Researcher: An arginine stands out on a loop at one end of this site, beside a phenylalanine. The target is a DUF2203 domain-containing protein from Archaea, and the binder is a 68-residue minibinder.

Target sequence: MTEYPYFDLNTARQLLPWLRNKLSEMKKIKYLTEEALMKGDKEALIQYTIQIDRIVKEITQKGIIIRDPDMGLVDFPAVINNRPAYLCWKIDEKDIEFWHYAEEGFRGRKKINGKEDILALT

Starting binder: GRTPYLRRIFRLLRRIMKALYEGAIEYYEAYADDGDEEIDEDFRELKRRLRRFLRALRRFVRRAERER

How do they meet?

Modeller: The structures and binding effects described here all come from computation, not measurement. That arginine is the target's R107. The binder's first helix runs toward it from a helical target surface around L45, I46 and T49, while its second helix covers target L37. Each variant is compared with the working design, the best one so far.

Researcher: What does F53Y do in the second helix?

Modeller: Predicted affinity decreases. The phenylalanine rests against target L37, and tyrosine keeps that contact while also reaching E34. The added hydroxyl may be awkward to accommodate, but the contacts offer no clear explanation.

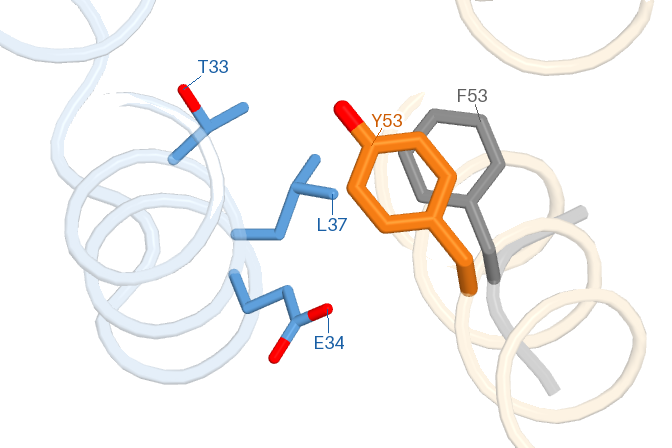
F53Y near target T33, E34 and L37, with the old side chain gray, the new one orange and target residues blue. Only one of the repeated predictions is pictured each time, with dashes for its possible hydrogen bonds; the description keeps to bonds found in a majority of the models.

Researcher: And I9R, in the first helix?

Modeller: Predicted binding is far weaker. Isoleucine lies against target I46 and T49, whereas the arginine variant has no reliable placement. A long, charged side chain probably suits this largely nonpolar patch poorly.

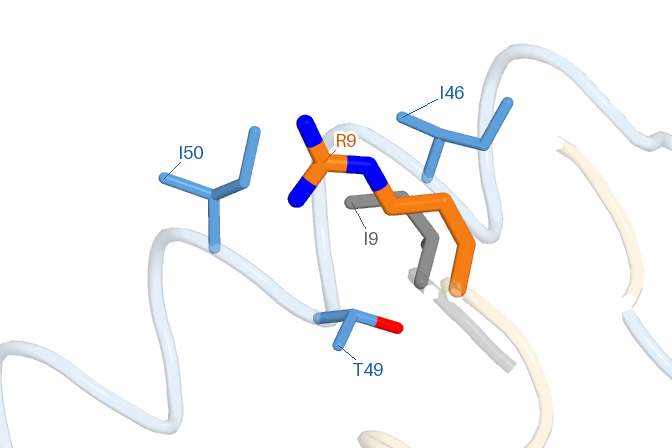
I9R beside target I46, T49 and I50.

Researcher: What about Y31L, in the binder's loop?

Modeller: It is a poorer predicted binder. Tyrosine touches target E104 and G105, while leucine meets F106 and R107 instead. Binder L20 also loses target V56, though neither shift clearly accounts for the result.

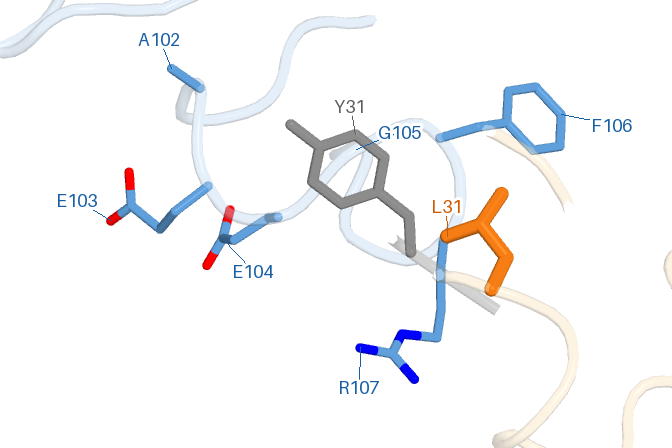
Y31L with target residues A102 through R107.

Researcher: How does Y27R fare, late in the first helix?

Modeller: It is predicted to diminish binding. Tyrosine sits against target R67, G105 and F106 and hydrogen-bonds to the F106 backbone. Arginine touches target L73 and forms a salt bridge with D68, which loses its hydrogen bond to binder Y28. The charge pair apparently cannot replace the ring.

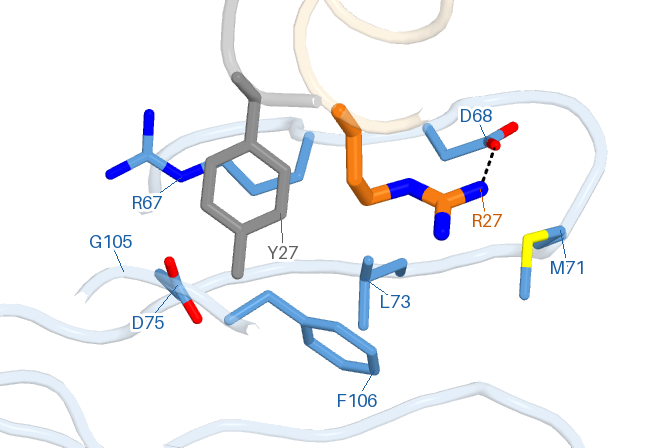
Y27R among target R67, D68, L73 and F106.

Researcher: Suppose I16Y in the first helix comes with Y31K in the loop?

Modeller: Predicted affinity decreases sharply, and no dependable complex emerges. Binder I16 normally fits against target I52 and D53, where tyrosine may be too bulky. The lysine also replaces the ring beside target E104 and G105, so neither edit can be blamed alone.

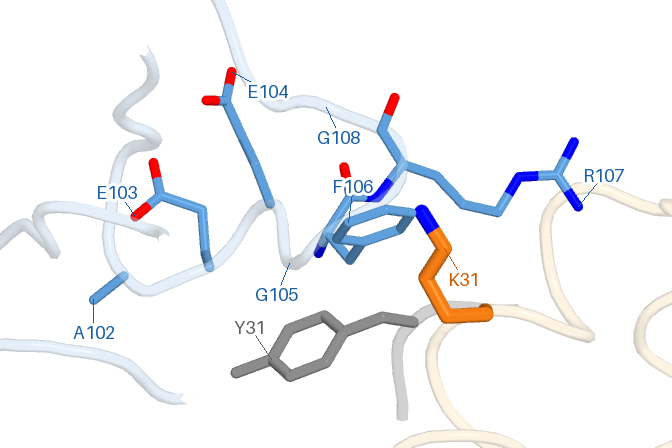
Y31K near target E104, G105 and R107, with the variant overlaid on the earlier design's pose.

Researcher: What happens with Y31G?

Modeller: Predicted binding is stronger, and this becomes the working design. Glycine only grazes target E103, E104 and R107. Elsewhere, binder L6 gains contact with target K42 and binder Y21 hydrogen-bonds to target D70, although binder Y27 loses its bond to the target backbone. Since leucine here does not help, the loop may benefit from glycine's flexibility or small size.

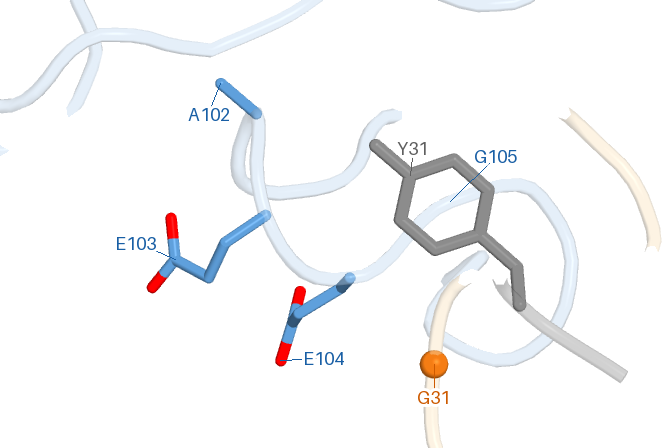
Y31G beside target A102, E103, E104 and G105.

Researcher: And L13G, in the first helix?

Modeller: That is predicted to be very harmful. Leucine nestles among target T33, L45 and T49, and without it the binder's position is uncertain. Glycine probably leaves a hollow in the interface, and it also tends to destabilize helices.

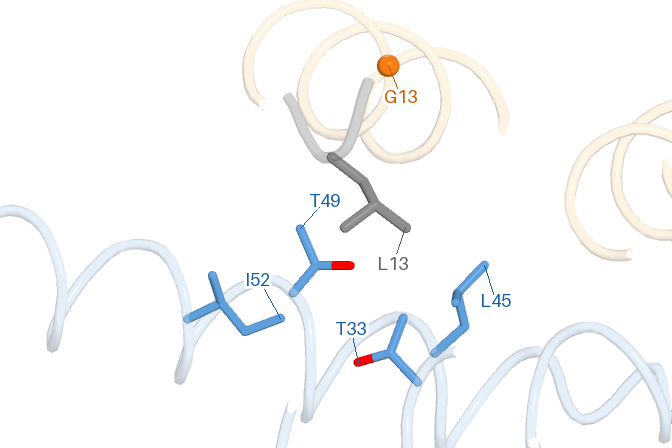
L13G with target T33, L45, T49 and I52, the variant superimposed on the earlier design's pose.

Researcher: What do L6F and Y21I do together in that helix?

Modeller: They make a much poorer predicted binder, with no trustworthy arrangement on the target. In the working design, L6 touches target K42 and I46, and Y21 hydrogen-bonds to target K30 and D70. Isoleucine cannot make those bonds and phenylalanine may crowd its neighbors, but their effects cannot be separated.

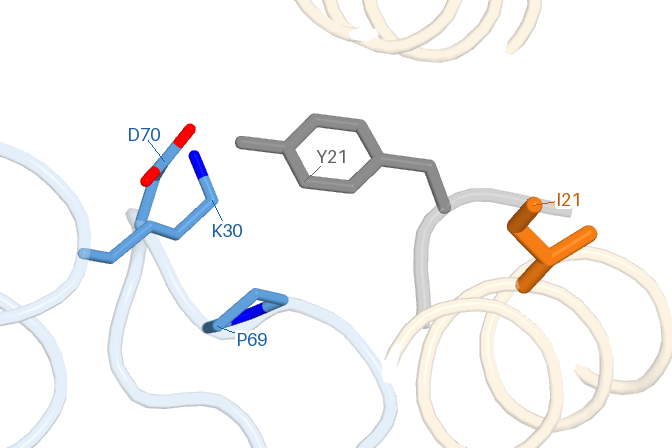
Y21I near target K30, P69 and D70.

Researcher: How about A56T, in the second helix?

Modeller: Predicted binding is weaker. Alanine just brushes target L37, while threonine presses against it, and binder F53 loses contact with target E34. The branched side chain may nudge the helix aside or favor helical structure less.

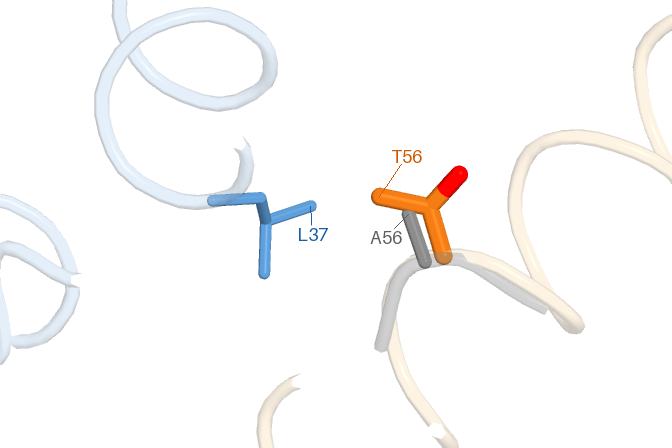
A56T beside target L37.

Researcher: What comes of Y27L?

Modeller: Predicted affinity decreases greatly. In the working design, this tyrosine lies among target R67, L73, H100, G105 and F106, hydrogen-bonding to D75 and H100. The leucine variant cannot be placed with confidence. Hydrophobicity alone seems insufficient in a pocket that accommodates both a flat ring and a polar tip.

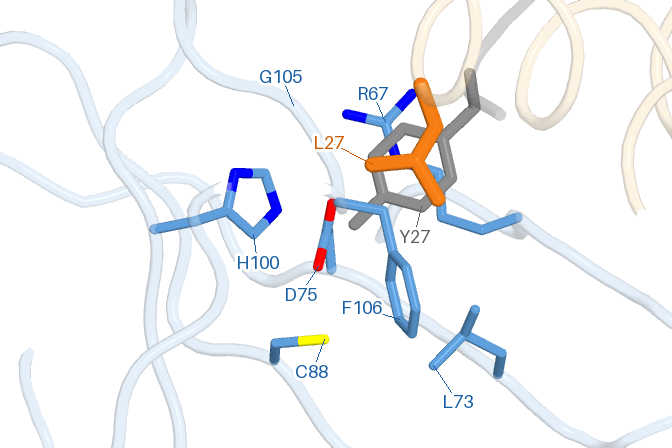
Y27L among target R67, L73, D75, H100 and F106.

Researcher: And D42Y, in the second helix?

Modeller: It is predicted to boost binding and is carried forward. Aspartate has no consistent contact with the target, whereas tyrosine hydrogen-bonds to target D68. Binder Y21 switches its hydrogen bond from target D70 to E34, and the backbone of binder A30 bonds to target R107. Longer reach and less negative charge near an acidic loop plausibly outweigh the contacts lost by binder R2 and Y5.

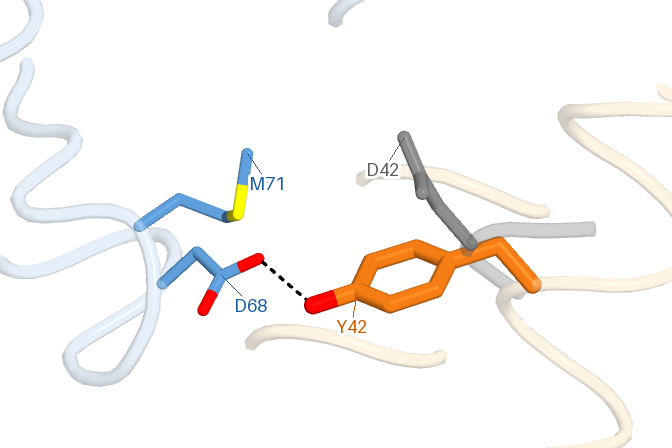
D42Y with target D68 and M71.

Researcher: What does G23N do in the first helix?

Modeller: Predicted affinity is essentially unchanged, so glycine stays. Glycine skims target R67, and asparagine only skims I66 and R67. There appears to be room for a side chain, but little for this one to grip.

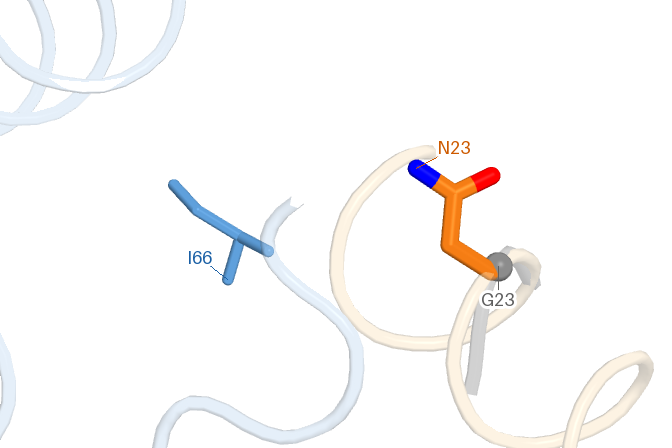
G23N beside target I66.

Researcher: What about R2L with L6E, near the binder's amino terminus?

Modeller: This is a better predicted binder, and both edits join the working design. R2 has no lasting target contact, and its replacement scarcely reaches target K42. E6 keeps the old leucine's contacts with target K42 and I46 and adds a salt bridge to K42, despite the nearby negative charge of target E43. Binder F10 also gains K42 and I46. The salt bridge is a plausible contributor, but no variant isolates it.

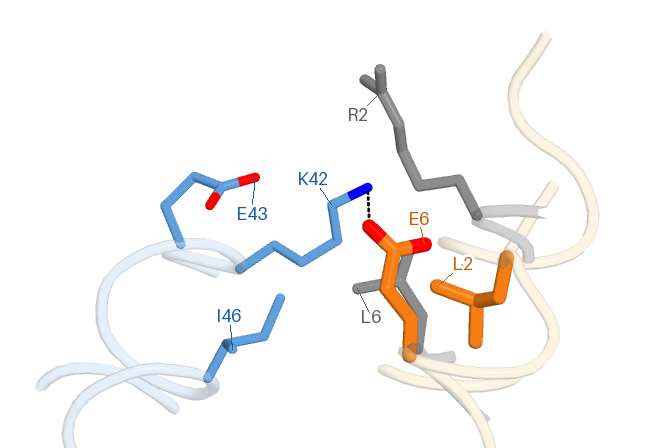
L6E and R2L near target K42, E43 and I46.

Researcher: And Y21D with I39E, one in each helix?

Modeller: The pair is predicted to be harmful. Aspartate trades tyrosine's hydrogen bonds to target K30 and E34 for a salt bridge with K30, and sits near the similarly charged target D70. Glutamate forms a salt bridge with target R107 but gives up isoleucine's contact with F106, while binder D40 loses its own bridge to R107. Either edit could cost more than its new charge pair provides.

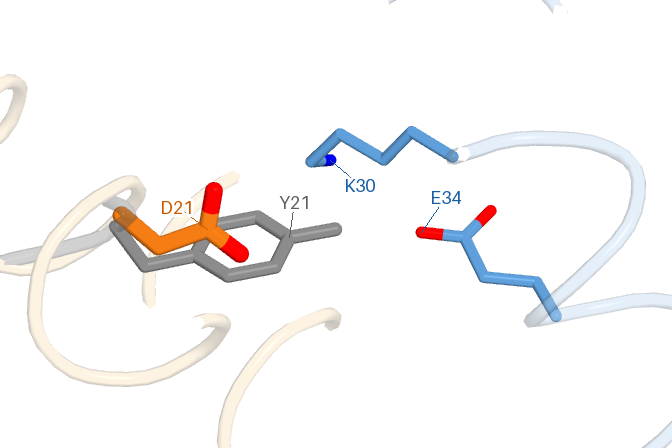
Y21D beside target K30 and E34.

Researcher: How does Y28K fare, near the end of the first helix?

Modeller: Predicted binding is weaker. Tyrosine hydrogen-bonds to target D68 and lies against D68, L73 and F106, with its backbone bonded to R107. Lysine retains only F106, forming no salt bridge with D68. Binder M17 and Y21 lose contacts too, suggesting that the ring helps seat the helix.

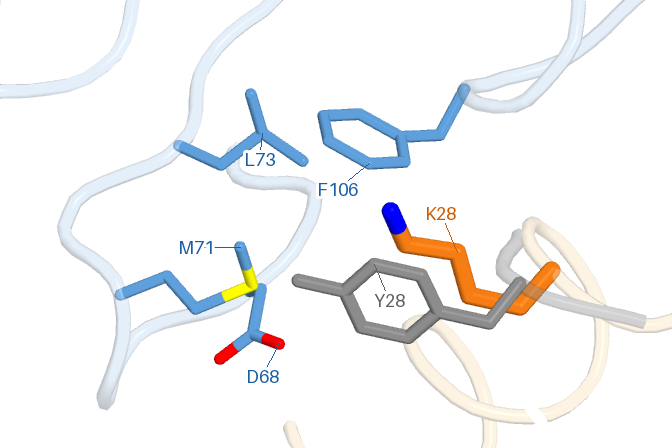
Y28K among target D68, M71, L73 and F106.

Researcher: What follows from A30K and A32S in the loop?

Modeller: Together they are predicted to be harmless but bring no gain, so both alanines remain. Lysine keeps the backbone bond to target R107, touches E104 and G105, and hydrogen-bonds to the A102 backbone. Serine, like alanine, hardly meets R107. The extra contacts may only offset the cost of restraining a flexible lysine.

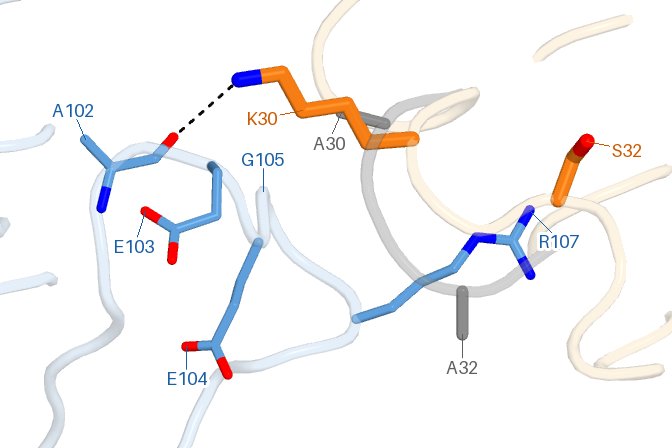
A30K and A32S near target A102, E104, G105 and R107.

Researcher: And L13K with E29Q, both in the first helix?

Modeller: They are predicted to diminish binding severely, leaving no credible bound arrangement. E29 only grazes target R107, while L13 fills the space by target T33, L45 and T49. Burying lysine's charge is the likelier cause, given this position's sensitivity to glycine, though E29Q may contribute.

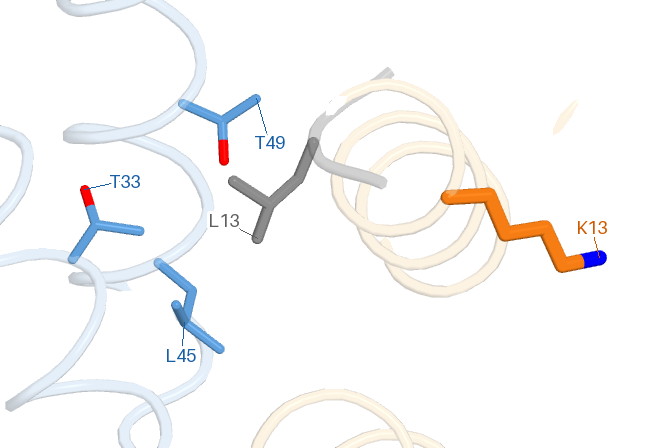
L13K beside target T33, L45 and T49, with the variant mapped onto the earlier design's pose.

Researcher: What does Y28V do?

Modeller: Predicted affinity decreases. Valine makes no persistent target contact, giving up tyrosine's hold on target D68, L73, F106 and R107. As with lysine, binder M17 and Y21 lose interactions with target E34. Both results suggest that this position needs the ring's breadth and perhaps its hydroxyl.

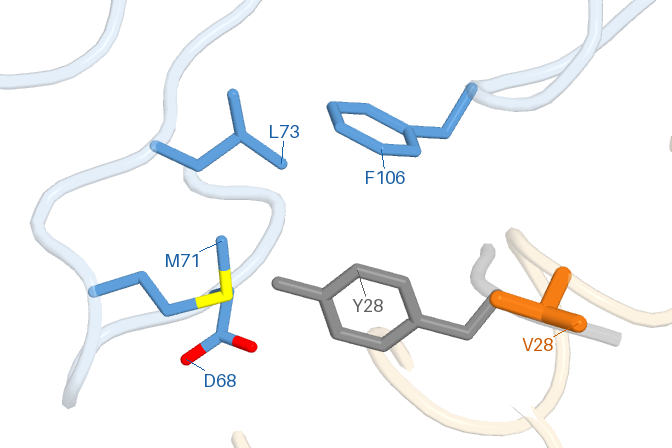
Y28V with target D68, M71, L73 and F106.

Researcher: And Y27P?

Modeller: It gives a poorer predicted binder. Of tyrosine's pocket, proline touches only target R67, and the hydrogen bonds to D75 and H100 disappear. Proline may also distort the helix. The contacts do not explain why the drop is milder than leucine's, which occurs in a different working design.

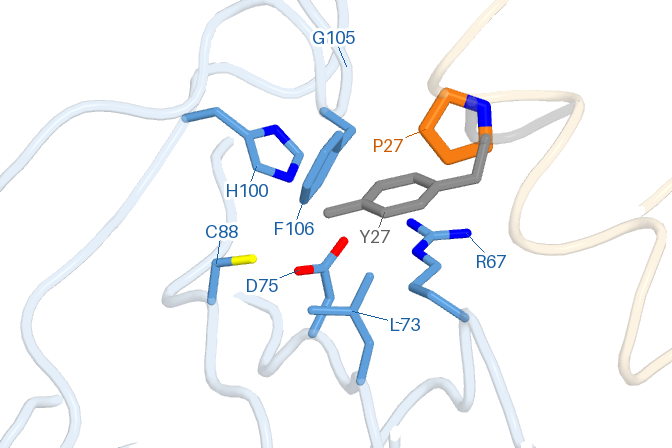
Y27P among target R67, L73, D75, H100 and F106.

Researcher: Which design comes out best overall?

Modeller: The one carrying R2L, L6E, Y31G and D42Y. Its predicted binding is far stronger than the starting binder's, and its interface is modelled with confidence.

Its sequence: GLTPYERRIFRLLRRIMKALYEGAIEYYEAGADDGDEEIDEYFRELKRRLRRFLRALRRFVRRAERER

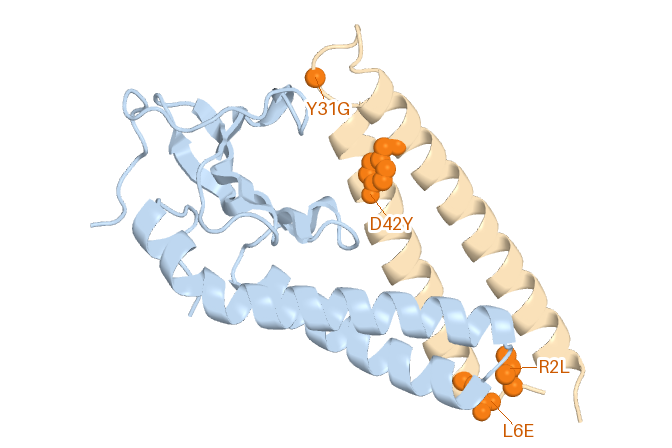
The whole final complex, with the target pale blue, the binder pale orange and side chains that differ from the start as orange spheres.

Researcher: So what does this target want from a binder?

Modeller: The predictions favor a nonpolar face against the target's helices. Binder I9, L13 and I16 cover the surface around target L45, I46, T49 and I52, while binder F53, A56, L57 and F60 surround target L37.

Where the site turns polar, they favor tyrosines, which combine a broad ring with hydrogen bonding. Binder Y27 bonds to target D75 and H100, and binder Y28 and Y42 to target D68. Binder Y21 engages target K30 and E34, though it is never edited alone. Glycine is preferred at binder loop position 31, and glutamate at position 6 suits target K42, at least alongside R2L.

The predictions argue against putting charge into the middle of the nonpolar face, removing the side chain at binder position 13, adding hydroxyls at 53 or 56, and replacing the tyrosines at 27 or 28. They also discourage trading a well-fitted ring for a salt bridge, since a new contact helps only if it is worth more than what it displaces.